The target was a DUF1090 domain-containing protein from Halomonas, possibly a single domain of it: MKRPGYLLPLCFCAAYASGALADDTNPLCSAREEEVLHELQSAEKYGNEHRIEGLQRALSNIRAHCTDESLIADAEEAVEESREEVRDRRQDLDEALREGDPDDIAEQREELQEAEDELHSDIQQLRALQGPR

The starting antibody Fv, numbered sequentially along each chain, was: VH: DVQLQESGPSLVKPSQTLSLTCSVTGDSITSSYWSWIRKFPGNRLEYMGFVSKSGSTYYNPSLKSRISITRDTSKNQYYLDLNSVTTEDTATYYCANNNLEYWGQGTLVTVSA VL: DIVLTQSPATLSVTPGNSVSLSCRASQSVAFLLHWYQQKSHESPRLLIKYTLIRESGIPSRFSGSGSGTDFTLSINSVETEDFGMYFCQQDIKNPFTFGGGTKLEIK

The predicted pose of the binder on its target:
């Protein structure tokens, strides 16, 4: 990521491409870049200066640093973190059940449900990045 | 990589305490949950319990009054104690990490007079 | 406790053919259903986590599907090294529970 502020004209990299325009070594990153470009066009249309600046930095980071492997590794880490959160909230609920305070039990059930929902979302995101098989 | 290894006696007499050690390398024992699982003759697996990152424990209710899981963070080890064993506790005992992704090699413990 | 029922108990297959192993939960486990392989004299090996996600190093001929209460492990073009026991496991509720296993054997 490390060099977000400098923008070189894309024409220099096209001049040195060995004619391998069909060689997309990072198609997941390319899809992410297209999403950011679409959002940037929307932000520019409505003149949202802070959003424009944020999207330009995101685009620069994708172009400089994104690999499909890094996207998958980040998604794997998110799943592991949310899985650990589920275990923590499950332990809290088990403790609340042993103590028997109805308000605490209800609170811990709600927190466990939220952690489970986050884990489910993270699993789906990882699945989408790894493909169906 | 995380590696786990069980150690302890292979033979225990009925009514005694079964005590096992799990040695962990490649990760700190305080950074995760650590589990004990056993496999009975006939291929039935039973989750026994865990010690959490903070040192809190969970025990399967089927074992509640007989099981204790402890740890020694300076040795990077955690332990299983199962009290008052019977021949029905004969099984292969495994230690494993949080997601049951890494398992030790297993140790067969026979409970016999 | 959540009961996981695996079927069939034994599955005989000629190498090269494809198989499906079933795991049914007594109540919803959402996506928190995992599959293990265990060969003779070895520890269980995680194959598929969270119903769908292949563990690193697991061949692409293994895949998982399902949700809620009905789950399937599929093995396309079974190879001789695939023979052994297969277990499903849930971790939505303590205690974690395992299925009774399916033995995959050469026909």
């Amino acid at each position: 990521m490390k060099r977000p502020g400098y923008l070189l004209p894309l024409c220099f990299c096209a001049a040195y491409a060995s004619g391998a325009l069909a060689d997309d070594t990072n198609p997941l990153c390319s899809a992410r870049e297209e999403e950011v470009l679409h959002e940037l066009q929307s932000a520019e249309k409505y003149g949202n200066e802070h959003r424009i600046e944020g999207l330009q930095r995101a685009l620069s980071n994708i172009r400089a640093h994104c690999t499909d492997e890094s996207l998958i590794a980040d998604a794997e880490e998110a799943v592991e973190e949310s899985r650990e959160e589920v275990r923590d909230r499950r332990q809290d609920l088990d403790e609340a059940l042993r103590e028997g305070d109805p308000d605490d039990i209800a609170e811990q059930r709600e927190e466990l449900q939220e952690a489970e929902d986050e884990l489910h979302s993270d699993i789906q995101q990882l699945r989408a990045l790894q493909g169906p098989r | 990589d995380v590696q786990l290894q069980e150690s302890g006696p292979s033979l225990v007499k009925p009514s005694q305490t079964l005590s096992l050690t799990c040695s962990v390398t490649g990760d700190s024992i305080t950074s995760s949950y650590w589990s004990w699982i056993r496999k009975f003759p006939g291929n039935r697996l039973e989750y026994m319990g865990f010690v959490s990152k903070s040192g809190s424990t969970y025990y399967n209710p089927s074992l509640k009054s007989r099981i204790s899981i402890t740890r020694d963070t300076s040795k990077n080890q955690y332990y299983l104690d199962l009290n008052s064993v019977t021949t029905e506790d004969t099984a292969t005992y495994y230690c494993a990490n949080n997601n049951l992704e890494y398992w030790g090699q297993g140790t067969l413990v026979t409970v016999s007079a | 406790d959540i009961v996981l029922t695996q079927s069939p108990a034994t599955l005989s297959v000629t190498p090269g053919n494809s198989v499906s192993l079933s795991c049914r939960a007594s109540q919803s486990v959402a996506f928190l259903l995992h599959w293990y392989q265990q060969k003779s004299h070895e520890s269980p090996r995680l194959l598929i986590k969270y119903t769908l996600i292949r563990e690193s190093g697991i061949p692409s001929r293994f895949s998982g599907s399902g949700s809620g209460t009905d789950f399937t492990l599929s093995i396309n073009s079974v190879e001789t090294e695939d023979f052994g026991m297969y277990f499903c496991q849930q971790d939505i509720k303590n205690p974690f529970t395992f299925g009774g296993g399916t033995k995959l054997e050469i026909k």

All structures and binding outcomes described here were computed, not measured.

The first variant combined light L52→D and R54→L in CDR-L2, where L52 lay against target R127 and R54 grazed target R133. The modelled interface deteriorated, and the starting design remained the parent sequence. No reliable pose emerged, so the loss could not be assigned to either mutation.

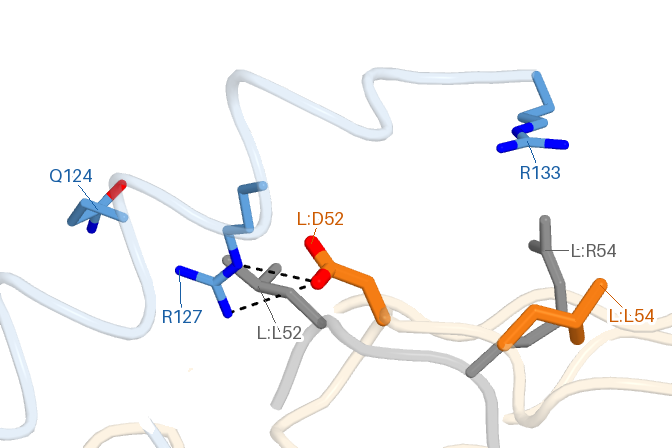
Light L52→D and R54→L near target Q124, R127 and R133, with old side chains gray, new ones orange and target residues blue. These views use one predicted model apiece and draw its polar contacts as dashes; only those that persist from model to model count as bonds in the text.

Light D91→I, I92→W and F96→W were made together in CDR-L3. D91 had formed a salt bridge with target R83, both D91 and I92 had backbone hydrogen bonds to target R90, and F96 rested on target R87. The calculation disfavored this variant and could not place it with confidence. Loss of the charge pair or crowding by the tryptophans may have been responsible.

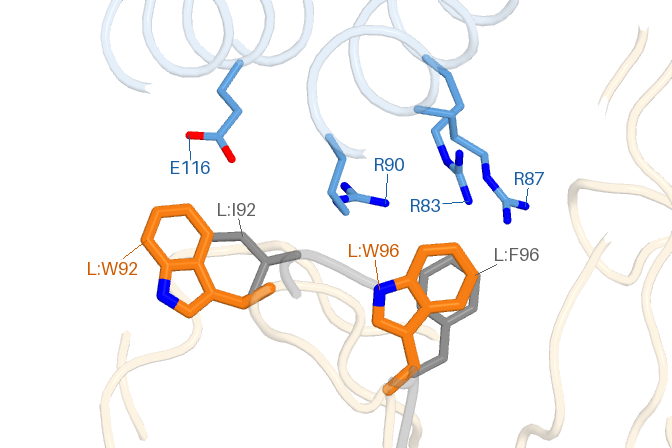
Light I92→W and F96→W, overlaid on the parent pose, with target R83, R87, R90 and E116.

The next variant carried heavy N98→L (CDR-H3), light Y50→R (CDR-L2) and light F96→L. N98 had hydrogen-bonded to target R87, which F96 also touched, while Y50 covered target V79, R83 and I123. Predicted affinity was lower, and the pose was uncertain. Removing a polar partner of R87 and bringing a positive charge near R83 were both plausible costs.

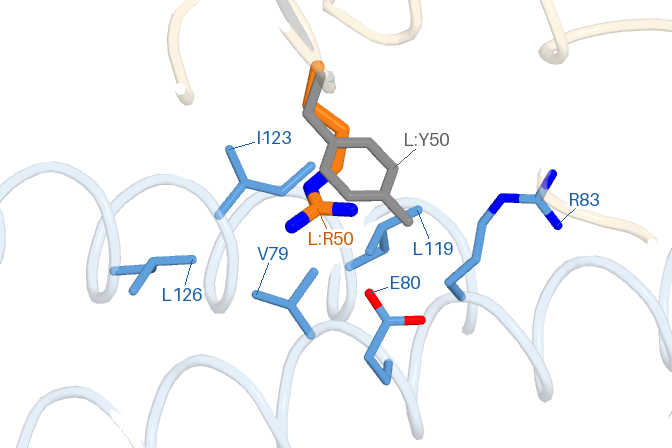
Light Y50→R, superimposed on the parent pose, among target V79, E80, R83, L119, I123 and L126.

Light I53→K changed a single CDR-L2 residue that packed against target L126 and R127. It was predicted to impair binding. Although no dependable pose was obtained, lysine would be expected to suit this site poorly, replacing a branched hydrophobic group beside a leucine and putting like charge beside an arginine.

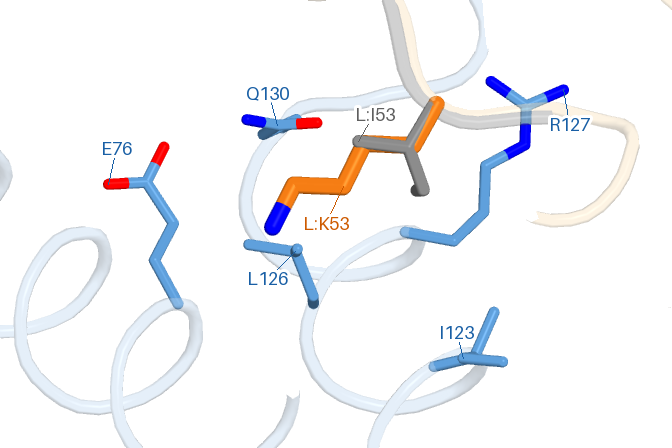
Light I53→K, overlaid on the parent pose, with target E76, I123, L126, R127 and Q130.

Heavy N98→D was paired with light L32→T in CDR-L1. The asparagine had hydrogen-bonded to target R87, and the leucine had touched target L119. The modelled interface improved, and this variant became the parent sequence. D98 formed salt bridges with target R83 and R87 and a backbone hydrogen bond to R83, whereas T32 made no lasting contact. Heavy N99 lost its hydrogen bond to R83, and light Y50 its packing there. A carboxylate serving both arginines was the likeliest source of the gain, although neither mutation was tested alone.

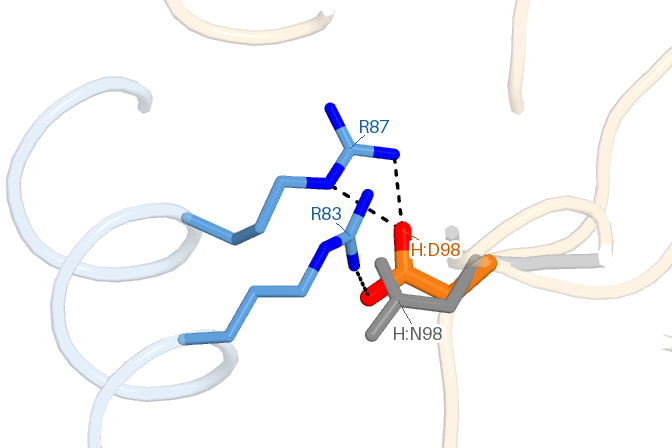
Heavy N98→D with target R83 and R87.

Light D91→S replaced the CDR-L3 aspartate that also paired with target R83. Predicted affinity was much lower, and no convincing pose remained. Serine is short and uncharged, so the result suggested that R83 needed this acidic partner even with heavy D98 present.

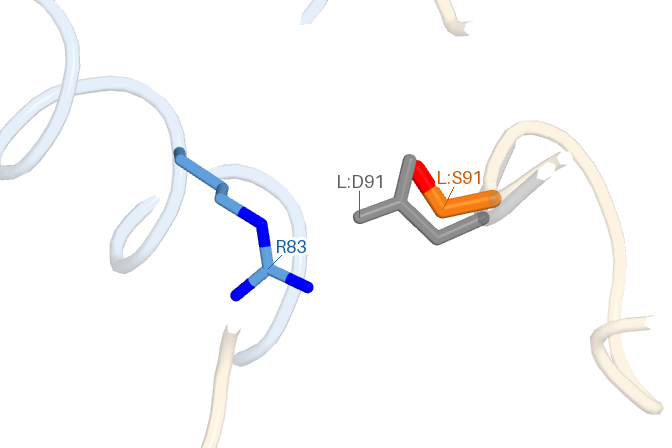
Light D91→S, superimposed on the parent pose, beside target R83.

Another variant joined light D91→N to light L52→Q and R54→A. In the parent sequence these residues respectively paired with target R83, lay on target R127 and brushed target Q130. The calculation strongly disfavored the combination, leaving its pose unresolved. Asparagine keeps the shape of aspartate without its charge, so the loss was consistent with a need for charge at 91, though the other mutations may have contributed.

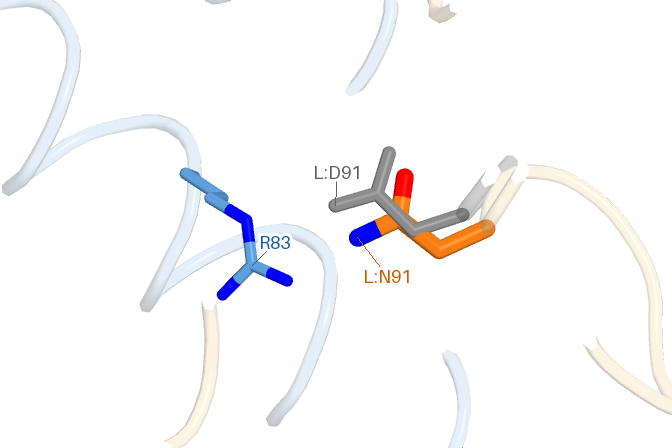
Light D91→N, overlaid on the parent pose, beside target R83.

Light L52→D was then tested alone, replacing the leucine that lay against target R127. It was predicted to improve binding and was carried forward. D52 formed a salt bridge with R127 and touched target P132. Light F31 gained contact with target Q124 and R127, while heavy D98 and N99 lost some packing. Charge pairing probably explained the benefit. The earlier loss with this mutation might therefore have reflected the accompanying R54→L or the different parent sequence.

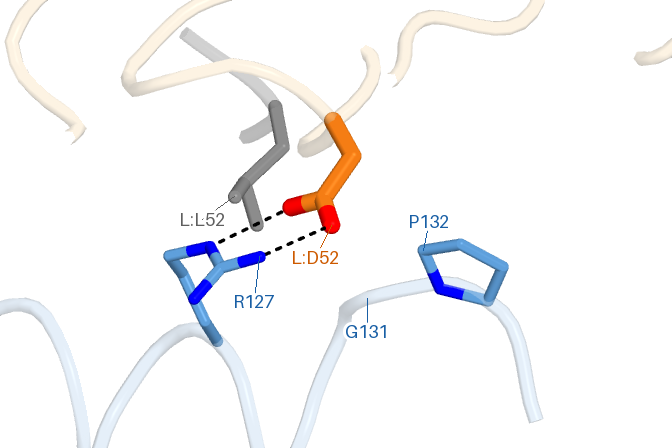
Light L52→D with target R127, G131 and P132.

Light N94→D altered a CDR-L3 residue that only skirted target R87 and R90. The modelled interface deteriorated sharply, and no trustworthy pose was found. The contacts did not explain this, since an acid near arginines might have seemed complementary.

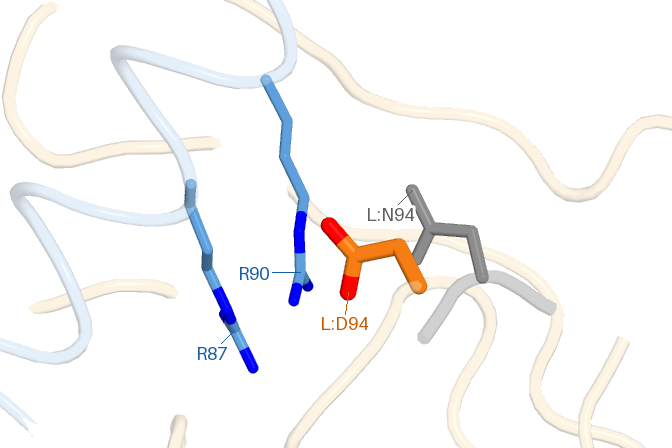
Light N94→D near target R87 and R90.

Light I92→K changed a CDR-L3 residue that bonded to target R90 through its backbone. Predicted affinity was essentially unchanged, and the parent sequence was retained. K92 kept that bond and added a salt bridge to target E116. However, heavy K53 in CDR-H2 lost its bridge to target E84 and packing shifted elsewhere, which may have offset the gain.

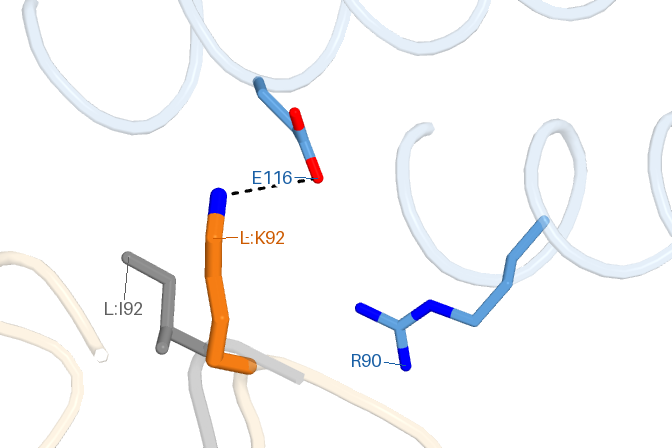
Light I92→K with target R90 and E116.

Heavy S31→I in CDR-H1 was combined with light I53→T. The serine had made only marginal contact with target E84, whereas the isoleucine packed against target L126, R127 and Q130. The variant was predicted to impair binding severely and could not be positioned reliably. As with lysine, a more polar residue at light 53 may have weakened hydrophobic packing, but an effect of heavy I31 could not be excluded.

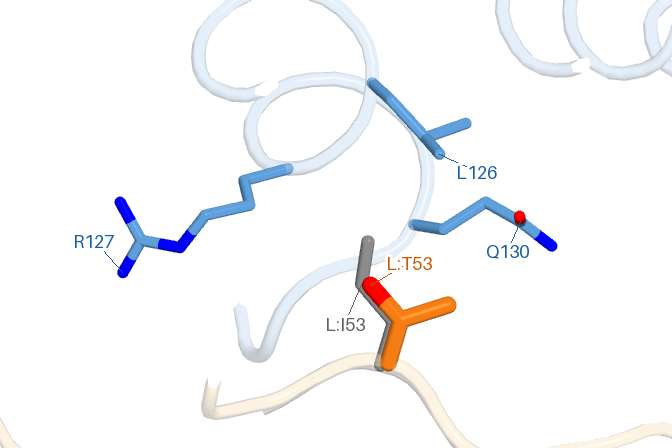
Light I53→T, superimposed on the parent pose, with target L126, R127 and Q130.

Light I92→K returned alongside light F31→L (CDR-L1) and T51→V (CDR-L2). F31 had spanned target H120, Q124 and R127, T51 had grazed R127, and I92 made its backbone bond to target R90. The calculation favored this variant, which became the parent sequence. L31 packed against target H120 and I123, V51 remained peripheral, and K92 again reached target E116. Light D52 also gained packing on R127, while light I53 lost it. Because K92 alone had been neutral, the gain probably involved the other mutations, perhaps a better fit of leucine against the helix.

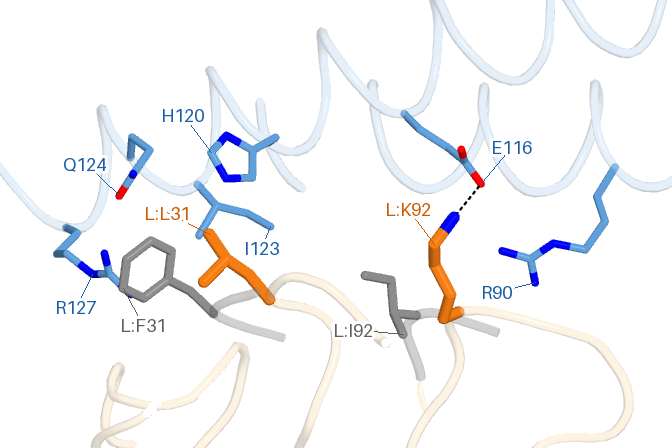
Light F31→L and I92→K with target R90, E116, H120, I123, Q124 and R127.

Light A30→S changed a CDR-L1 residue with no persistent target contact. The modelled interface was about as good as before, and the mutation was not kept. S30 hydrogen-bonded to target H120, but such a bond may have done little more than replace one to water.

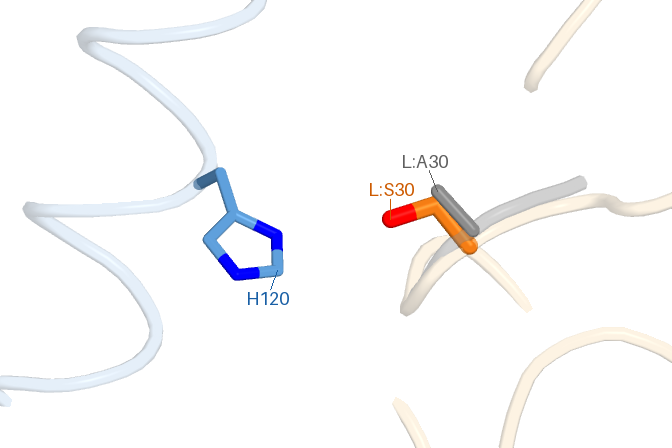
Light A30→S beside target H120.

Light R54→L, D91→E and K92→I were introduced together. R54 had lightly touched target R133, while D91 and K92 formed salt bridges with target R83 and E116, respectively, and backbone bonds to target R90. Predicted affinity was lower. E91 preserved the bridge to R83 but lost the backbone bond, I92 gave up the bridge to E116, and L54 made no steady contact. The longer glutamate may have fitted less well, although the individual effects were not separated.

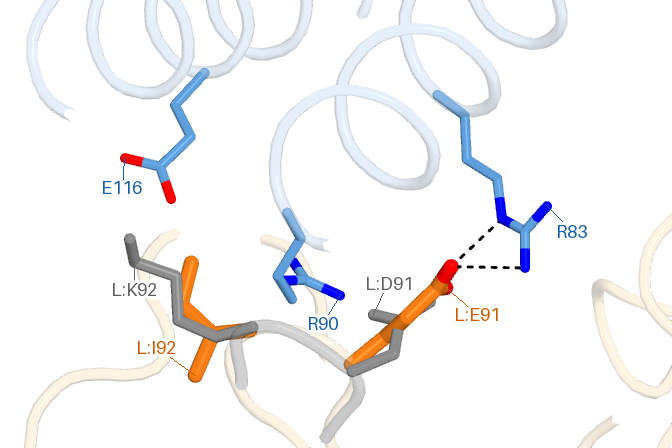
Light D91→E and K92→I with target R83, R90 and E116.

Heavy S56→K in CDR-H2 was paired with light N94→D. S56 had hydrogen-bonded to target Q91, and N94 lay at the fringe of target R87, R90 and D94. The calculation showed no clear preference, so the parent sequence stood. K56 paired with target E95 and light D94 with target R90, but heavy K53 lost its bridge to target D88, and heavy Y33 and D98 lost packing. These changes may have cancelled out. Why N94→D was tolerated here, after its earlier large penalty, remained unclear.

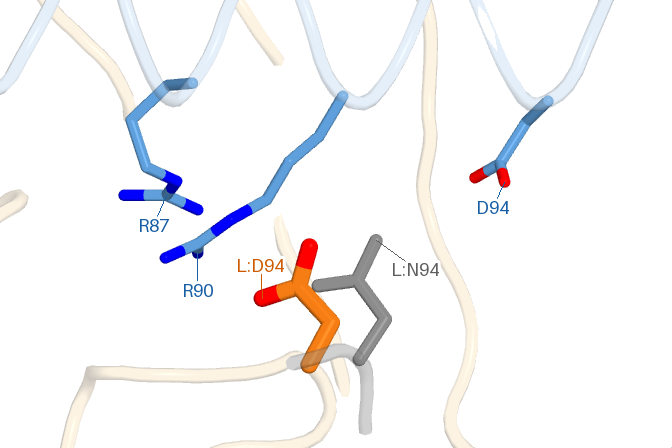
Light N94→D with target R87, R90 and D94.

The best design carried heavy N98→D and light F31→L, L32→T, T51→V, L52→D and I92→K. Its predicted binding was far better than that of the starting design, although its interface was modelled with only moderate confidence.

Its sequence was: VH: DVQLQESGPSLVKPSQTLSLTCSVTGDSITSSYWSWIRKFPGNRLEYMGFVSKSGSTYYNPSLKSRISITRDTSKNQYYLDLNSVTTEDTATYYCANDNLEYWGQGTLVTVSA VL: DIVLTQSPATLSVTPGNSVSLSCRASQSVALTLHWYQQKSHESPRLLIKYVDIRESGIPSRFSGSGSGTDFTLSINSVETEDFGMYFCQQDKKNPFTFGGGTKLEIK

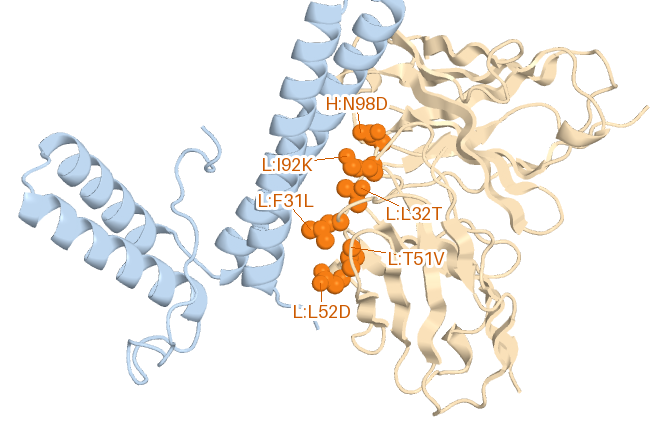
The final complex, with the target pale blue, the binder pale orange and side chains that differ from the start as orange spheres.

Overall, the predictions favored aspartates facing the arginines of this helical surface: heavy D98 at target R83 and R87, light D91 at R83, and light D52 at R127. Hydrophobic side chains at light 31, 50 and 53 covered target V79, H120, I123 and L126, while aromatic heavy Y33, heavy F50 and light F96 lay against R87, with the heavy pair also reaching target Q91. Lysines at heavy 53 and light 92 complemented target D88 and E116, although the latter brought no gain alone.

The calculations argued against replacing light D91, especially with a neutral residue, and against polar or positive side chains at light 53. Every variant that replaced light R54 or F96 was also disfavored, though always alongside other mutations. Additional hydrogen bonds or salt bridges at the margins did not by themselves raise predicted affinity, and an acid at light 94 was at best tolerated.